# Mutating a nanobody against a clostridial DUF3006 protein

A phenylalanine, one residue from the end of the chain, marks this binding site on a DUF3006 domain-containing protein from Clostridia. It belongs to a helix bearing leucines, methionines and basic side chains, and the site extends onto strands and loops rich in charged residues.

Target sequence: MKYIIDRLEEGLAICETELRKRISVPVSHLPKEVKEGDVLREEEGRFFLDSEETDKRRREMKKKLMDLFE

Starting nanobody (VHH): QVQLVESGGGSVQAGGSLRLSCAASGNFSSIAAMGWFRQAPGKEREGVAALDTRVDIYYYADSVKGRFTVSLDNAKNTVYLQMNSLKPEDTALYYCAAVERGPDSFDDYRIKFKYWGQGTQVTVSA

Modelled complex:
Amino acid sequence: MKYIIDRLEEGLAICETELRKRISVPVSHLPKEVKEGDVLREEEGRFFLDSEETDKRRREMKKKLMDLFE
Amino acid sequence: QVQLVESGGGSVQAGGSLRLSCAASGNFSSIAAMGWFRQAPGKEREGVAALDTRVDIYYYADSVKGRFTVSLDNAKNTVYLQMNSLKPEDTALYYCAAVERGPDSFDDYRIKFKYWGQGTQVTVSA
Repeated sequence: MKYIIDRLEEGLAICETELRKRISVPVSHLPKEVKEGDVLREEEGRFFLDSEETDKRRREMKKKLMDLFE
Repeated sequence: QVQLVESGGGSVQAGGSLRLSCAASGNFSSIAAMGWFRQAPGKEREGVAALDTRVDIYYYADSVKGRFTVSLDNAKNTVYLQMNSLKPEDTALYYCAAVERGPDSFDDYRIKFKYWGQGTQVTVSA
């Protein structure tokens, strides 16, 4: 299941699932150096940074931002 | 509804620096991106720089890359434009603008900028 980090607060990552539910995950249980907007995947209770999906979403959002100026 | 108020404009010699501020008041949570436009006399308004309010995604016009930096202070709901190495060609009325979040997620934008400030004048003399 994919999770998007909505924000980081005092040791917690507030994440949104694909179903728009919110969960809190301790940052200590996440990969190092996660940032807001990063995409995580969960496998058997473990969280991994989905770098490919994270990069894809960032590129799509950057294109959307640029399109506002054209 | 959101209101945007610019400040920090003024006159400076070429090569100088200015920092513009845009304070947002009202429902800031509805804003997905904020940015700066400028319009010189007799020219069309053009985009200068913008950022996403949550993730590290930025836009800069080619004419300002390396010289201007846009940033956000979340605690103050304020966007800044740091303008370095200013040129006479940067002389314009600078507007802050904001676009609303799309209906489905924080990573979606509405099609166009809805909120605009009144503008702050920047004049760069040779």

All structures and binding effects described here were computed, and none is an experimental finding. Numbering is sequential along each chain and follows no antibody scheme. Residues belong to the nanobody unless assigned to the target.

At the start, CDR2 lay against the target helix, framework residue F37 touched target F69, and CDR3 contacted both helix and strands. Each mutant was compared with the baseline, the best design up to that point.

## R110L

R110, in CDR3, only grazed target L68. With leucine in its place, predicted binding was essentially unchanged, and the baseline stood. L110 made no lasting contact, and Y109 lost its packing on target L68. The arginine had probably contributed little.

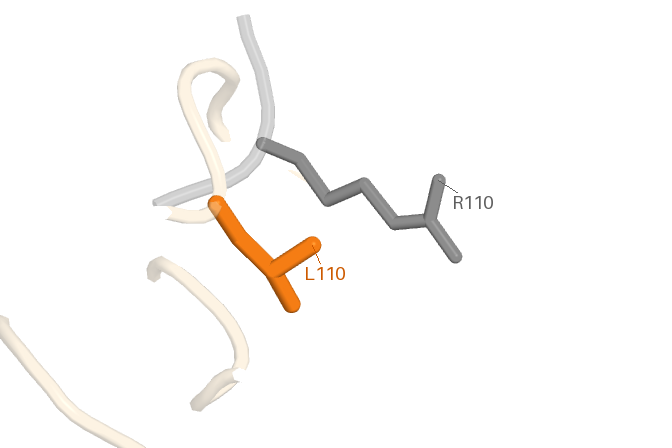
R110L, with no target residue near enough to draw; close-ups show old side chains in gray, new ones in orange and target residues in blue. Each close-up shows one of several predicted models, with close polar atoms joined by dashes; a bond that most other predictions lack is treated as absent in the text.

## A50G + D104S

A50, in CDR2, packed against target L65 and F69, while D104, in CDR3, rested on target R20. The predicted effect was positive, and this mutant became the baseline.

G50 hardly reached the helix, and S104 stayed against target R20. Packing appeared between I57 and target L65, S105 and target I4, and F106 and target E18. Smaller residues may have let both loops settle closer, although this mutant could not separate the two mutations.

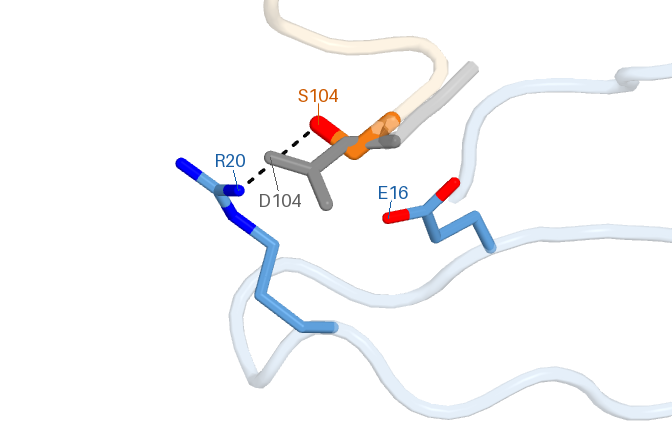
D104S near target E16 and R20, with the old binder superimposed on the new pose.

## D108S + F113I

In CDR3, D108 formed salt bridges with target R57 and K64 and packed on target M61 and K64. F113 lay against target L68 and F69. The mutant was expected to bind about as well as the baseline and was not kept.

S108 hydrogen-bonded to target R57, whereas I113 merely brushed target L68. Framework G47 gained a backbone hydrogen bond with target F69, and I57 left target L65. The salt bridges seemed dispensable, perhaps because exposed charges are already well satisfied by water.

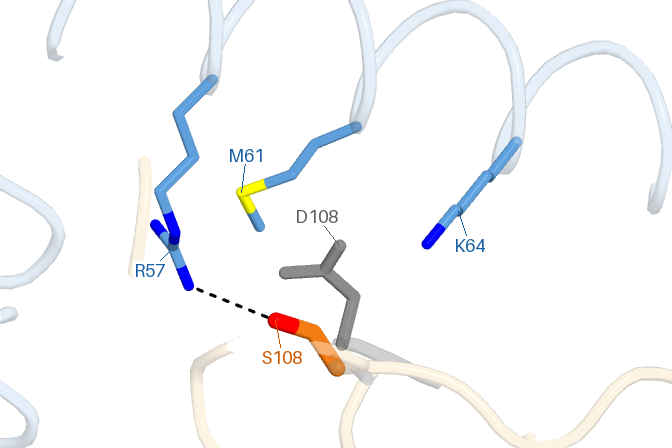
D108S with target R57, M61 and K64.

## L51Y + Y109D

L51, in CDR2, had only slight contact with target L65, while Y109, in CDR3, packed on target K64, L65 and L68. This mutant was expected to be a weaker binder and was set aside.

Neither new residue held a steady contact. R54 lost its bonds to target D6 and I57 left target M61, despite gains such as D52 packing on target L65. Aspartate is a poor cover for leucines, which offered a likely explanation, though L51Y may have contributed.

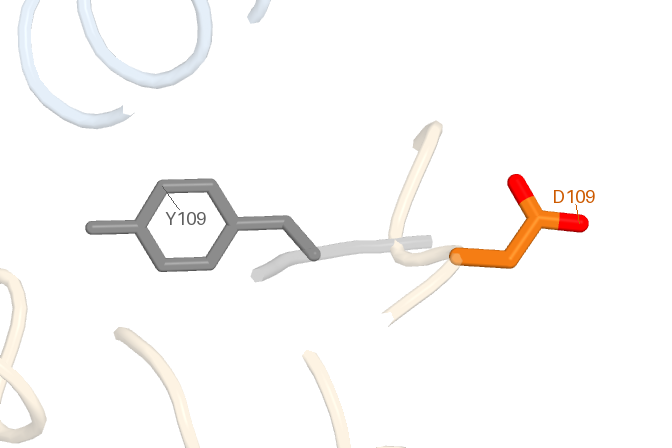
Y109D, with the old binder superimposed on the new pose and no target residue near enough to draw.

## D108P + I111Y

D108 paired with target R57 and K64 and packed on target M61 and K64; I111, also in CDR3, skimmed target L68. Together the mutations had a positive predicted effect, and both were carried forward.

P108 retained the packing without the salt bridges, and Y111 remained marginal. R54 lost its hydrogen bond to the backbone of target D6. Proline may have stiffened the loop while offering a nonpolar surface to the methionine, but its share of the gain was not isolated.

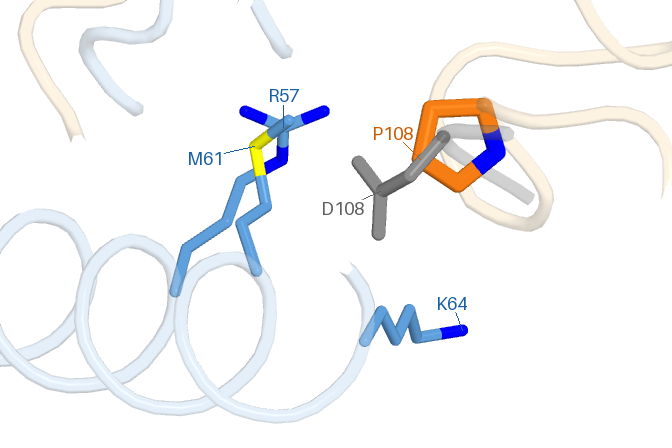
D108P beside target R57, M61 and K64.

## R54Y + Y59N

Both positions lie in CDR2. R54 formed a salt bridge with target D6, packed on target E36 and sat near the like charge of target R7. Y59 spanned target L65, M66, F69 and E70. The predicted effect was negative, so the baseline was retained.

Y54 scarcely touched target E36, and R101 took over the pairing with target D6. N59 reached only target L65 and M66. A short, polar side chain plausibly left the end of the helix poorly covered, though either mutation could have been responsible.

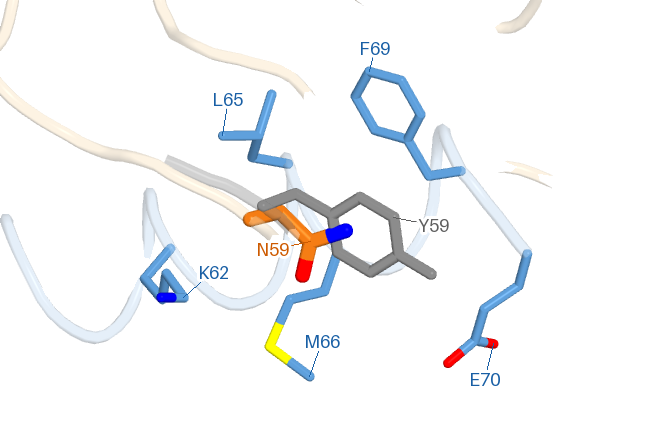
Y59N with target K62, L65, M66, F69 and E70.

## Y59K + F113W

Y59 covered target L65, M66, F69 and E70, and F113 met target L68 and F69. Predicted binding barely moved, and neither mutation was adopted.

K59 still packed on target L65, M66 and F69. W113 preserved the phenylalanine's contacts and added a hydrogen bond to the backbone of target L68. Lysine's long hydrocarbon stem may have stood in for the ring, suggesting that reach mattered more than aromaticity at position 59.

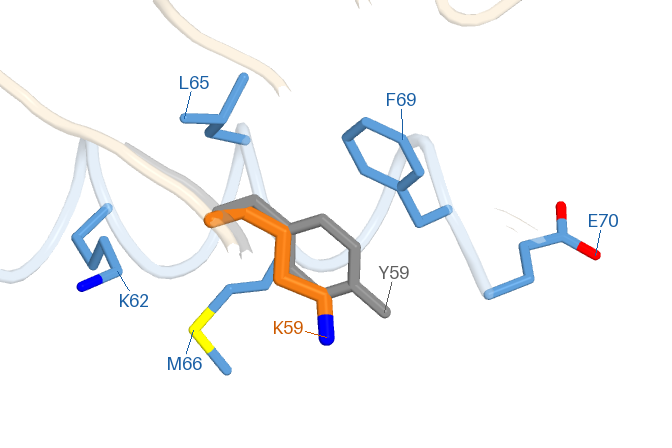
Y59K with target K62, L65, M66, F69 and E70.

## V55I

V55, in CDR2, packed against target M61. Lengthening it to isoleucine had a neutral predicted effect, and valine stayed. I55 made the same contact, while I57 added one with target K62. The extra carbon apparently found little more to bury.

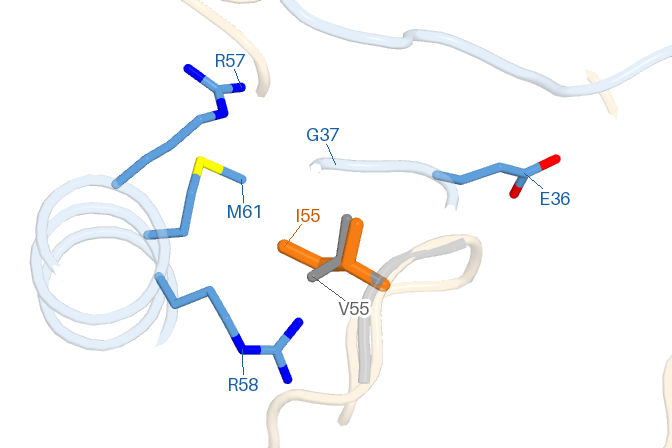
V55I among target E36, G37, R57, R58 and M61.

## R54K + S105P

R54 paired with target D6 and lay near target R7 and E36. S105, in CDR3, packed on target I4 and E16, hydrogen-bonded to target E16, and made backbone hydrogen bonds to target E16 and R57. The mutant was expected to be neither stronger nor weaker, leaving the baseline in place.

K54 formed its salt bridge with target E36 instead and bonded to the backbone of target D6. P105 kept the packing and the bond to target R57 but lost those to target E16, as suits a residue with no hydroxyl or backbone NH. Gains and losses may have offset each other.

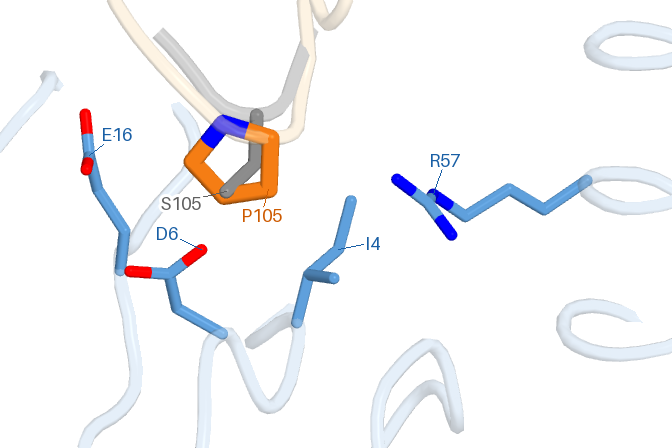
S105P with target I4, D6, E16 and R57.

## S105D

S105 sat on target I4 and E16, with hydrogen bonds to target E16 and R57. The aspartate mutant was expected to be a stronger binder and became the baseline.

D105 kept the backbone hydrogen bonds and extended its packing to target D6. R54 regained its bond to the backbone of target D6 and moved away from target R7. These adjustments may have helped, but the contacts did not fully explain the gain, since the new carboxylate lay close to the like charges of target D6 and E16.

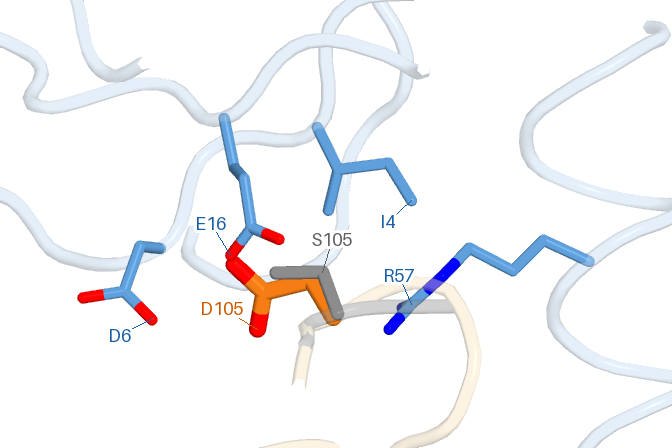
S105D with target I4, D6, E16 and R57.

## F106I + Y109G

F106, in CDR3, spread across target K2, I4, E16, T17 and E18, while Y109 lay on target K64, L65 and L68. The predicted effect was strongly negative, and the mutant was discarded.

I106 kept most of the packing and gained a backbone hydrogen bond to target E16, but missed target K2. G109 offered only a backbone hydrogen bond to target K64. D105 also lost packing on target E16, and P108 on target M61. Removing both rings probably loosened CDR3 on strands and helix at once.

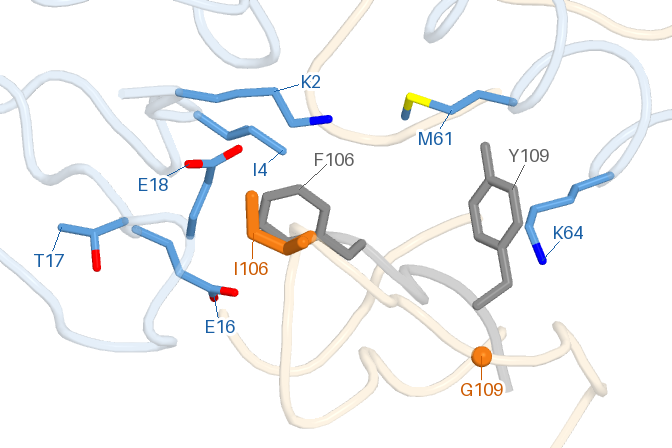
F106I + Y109G with target K2, I4, E16, T17, E18, M61 and K64.

## G50A

G50 made only glancing contact with target L65 and F69. Restoring the original alanine gave a mutant expected to be a weaker binder, so glycine remained.

A50 packed on both residues again, while I57 shifted from target L65 to K62. The methyl group may have held the helix slightly away or constrained the loop. This single mutation suggested that A50G had contributed to the earlier gain, and showed that added contact need not improve predicted binding.

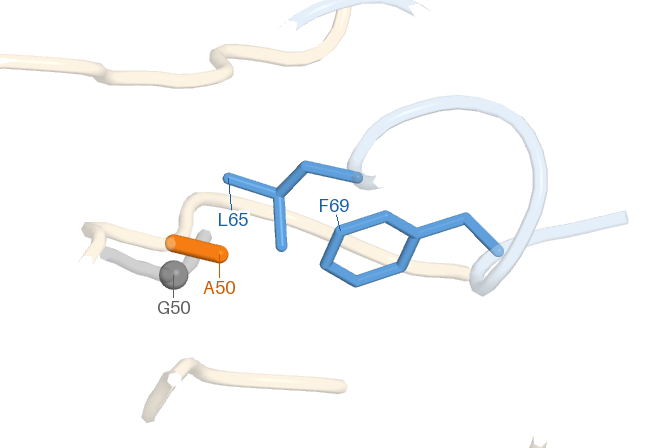
G50A facing target L65 and F69.

## F106L + Y109K

F106 covered the target patch of K2, I4 and E16 through E18, and Y109 covered target K64, L65 and L68. This mutant was expected to be a much weaker binder and was not retained.

L106 lost target K2 and T17, and K109 found no stable partner. Packing by D105 and P108 also diminished. A flexible cation was probably ill suited to leucines flanked by a target lysine, although the cost could not be divided between the mutations.

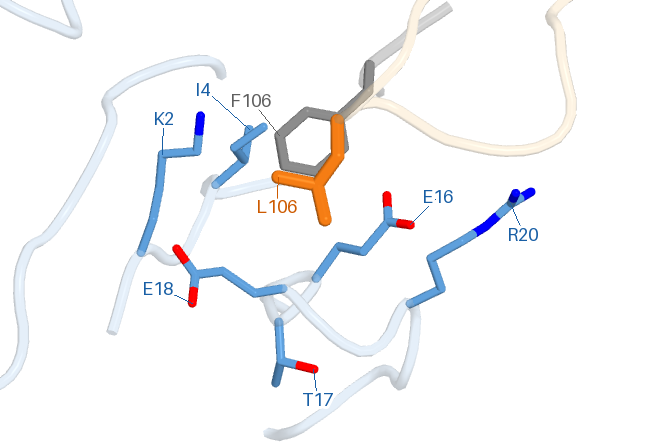
F106L with target K2, I4, E16, T17, E18 and R20.

## I57V

I57, in CDR2, packed on target M61 and L65. Shortening it made no appreciable predicted difference, and isoleucine was kept. V57 held both contacts and also touched target K62, so a smaller β-branched side chain seemed sufficient.

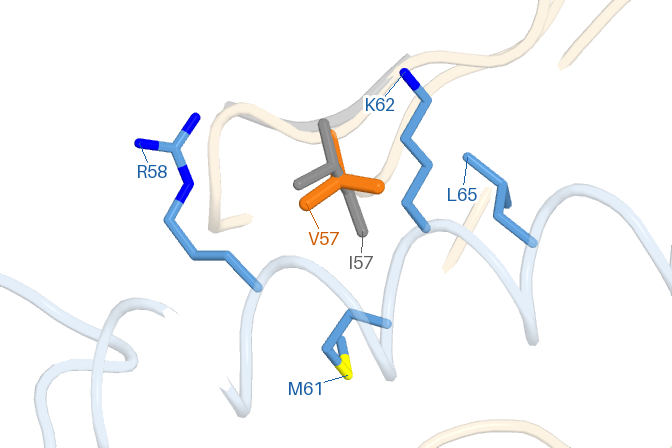
I57V against target R58, M61, K62 and L65.

## S104K + P108D

S104 rested on target R20, and P108 on target M61. The pair had a large negative predicted effect, and the baseline stood.

K104 hardly touched target R20. D108 only grazed target K64, without recovering its former salt bridges, although D107 paired with target R57. D105 lost its packing on target I4 and D6. Lysine may have been repelled by the arginine, and losing proline may have relaxed the loop; either could have displaced CDR3.

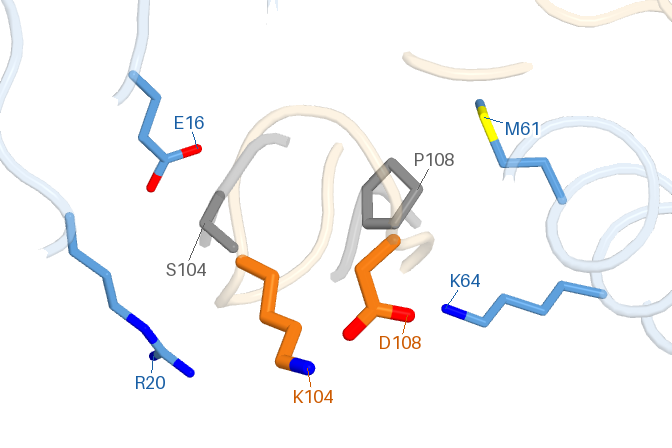
S104K + P108D with target E16, R20, M61 and K64.

## Y109L

Y109 packed along target K64, L65 and L68. For leucine at this position the predicted effect was negative, so tyrosine was retained.

L109 made only faint contact with target M61, K64 and L65, and I57 lost target L65. A new salt bridge from D107 to target K64 did not compensate. This mutant isolated position 109 and suggested that hydrophobicity alone was insufficient without the ring's breadth and reach, consistent with the aspartate, glycine and lysine mutants.

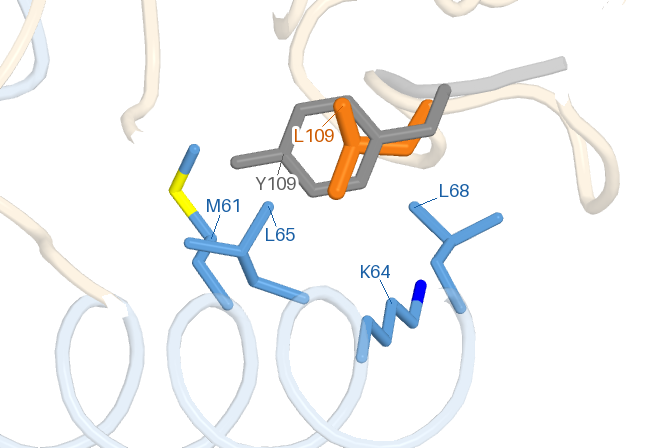
Y109L with target M61, K64, L65 and L68.

## I57L + V99A

I57 lay against target M61 and L65, while V99, in CDR3, just reached target L68. The mutant was expected to be a weaker binder and was not adopted.

L57 packed on target M61 and K62 but lost L65, and A99 remained peripheral. Leucine's different branching may have fitted less well than isoleucine or valine, though V99A could also have removed support within CDR3.

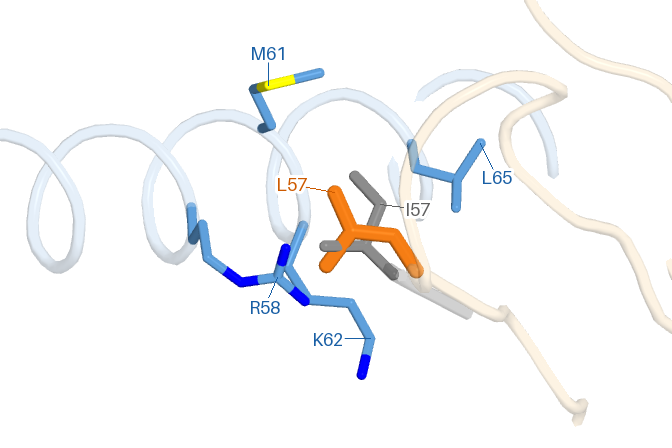
I57L against target R58, M61, K62 and L65.

## The resulting design

The best design carried A50G + D104S + S105D + D108P + I111Y. It was expected to be a much stronger binder than the starting nanobody, with moderate confidence in the modelled interface.

Final sequence: QVQLVESGGGSVQAGGSLRLSCAASGNFSSIAAMGWFRQAPGKEREGVAGLDTRVDIYYYADSVKGRFTVSLDNAKNTVYLQMNSLKPEDTALYYCAAVERGPSDFDPYRYKFKYWGQGTQVTVSA

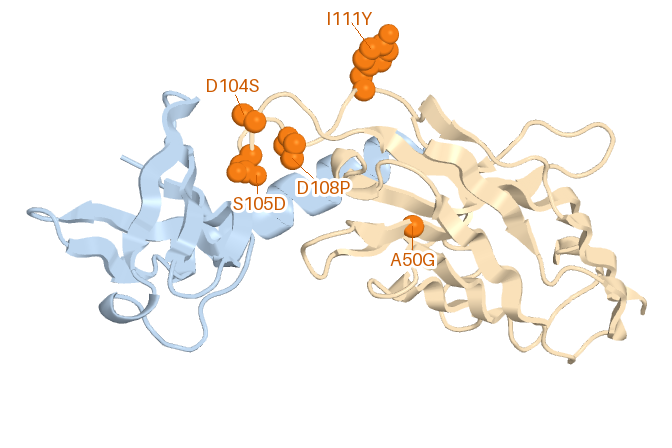
The whole final complex, with the target in pale blue, the nanobody in pale orange and side chains that differ from the start as orange spheres.

## What the predictions favor

On the target helix, the predictions favor nonpolar coverage of M61, L65, M66, L68 and F69. The nanobody supplied it through β-branched residues at 55 and 57, a long side chain at 59, and the rings of F37, Y109 and F113. Tyrosine at 109 had the clearest support, since every mutant replacing it was predicted to be weaker. Glycine was preferred to alanine at 50, and proline at 108, introduced alongside Y111, was favored over the salt-bridging aspartate.

On the target strands, the favored arrangement is serine at 104 against target R20, aspartate at 105 despite its acidic neighbors, phenylalanine at 106 across target I4 and E16 through E18, and a basic residue at 54 near target D6 and E36. Of these, only position 105 was tested alone.

The predictions argue against small, charged or aliphatic replacements for Y109. With less certainty, because they came in pairs, they also discourage aliphatic residues at 106, lysine at 104, leucine at 57 and a short polar residue at 59.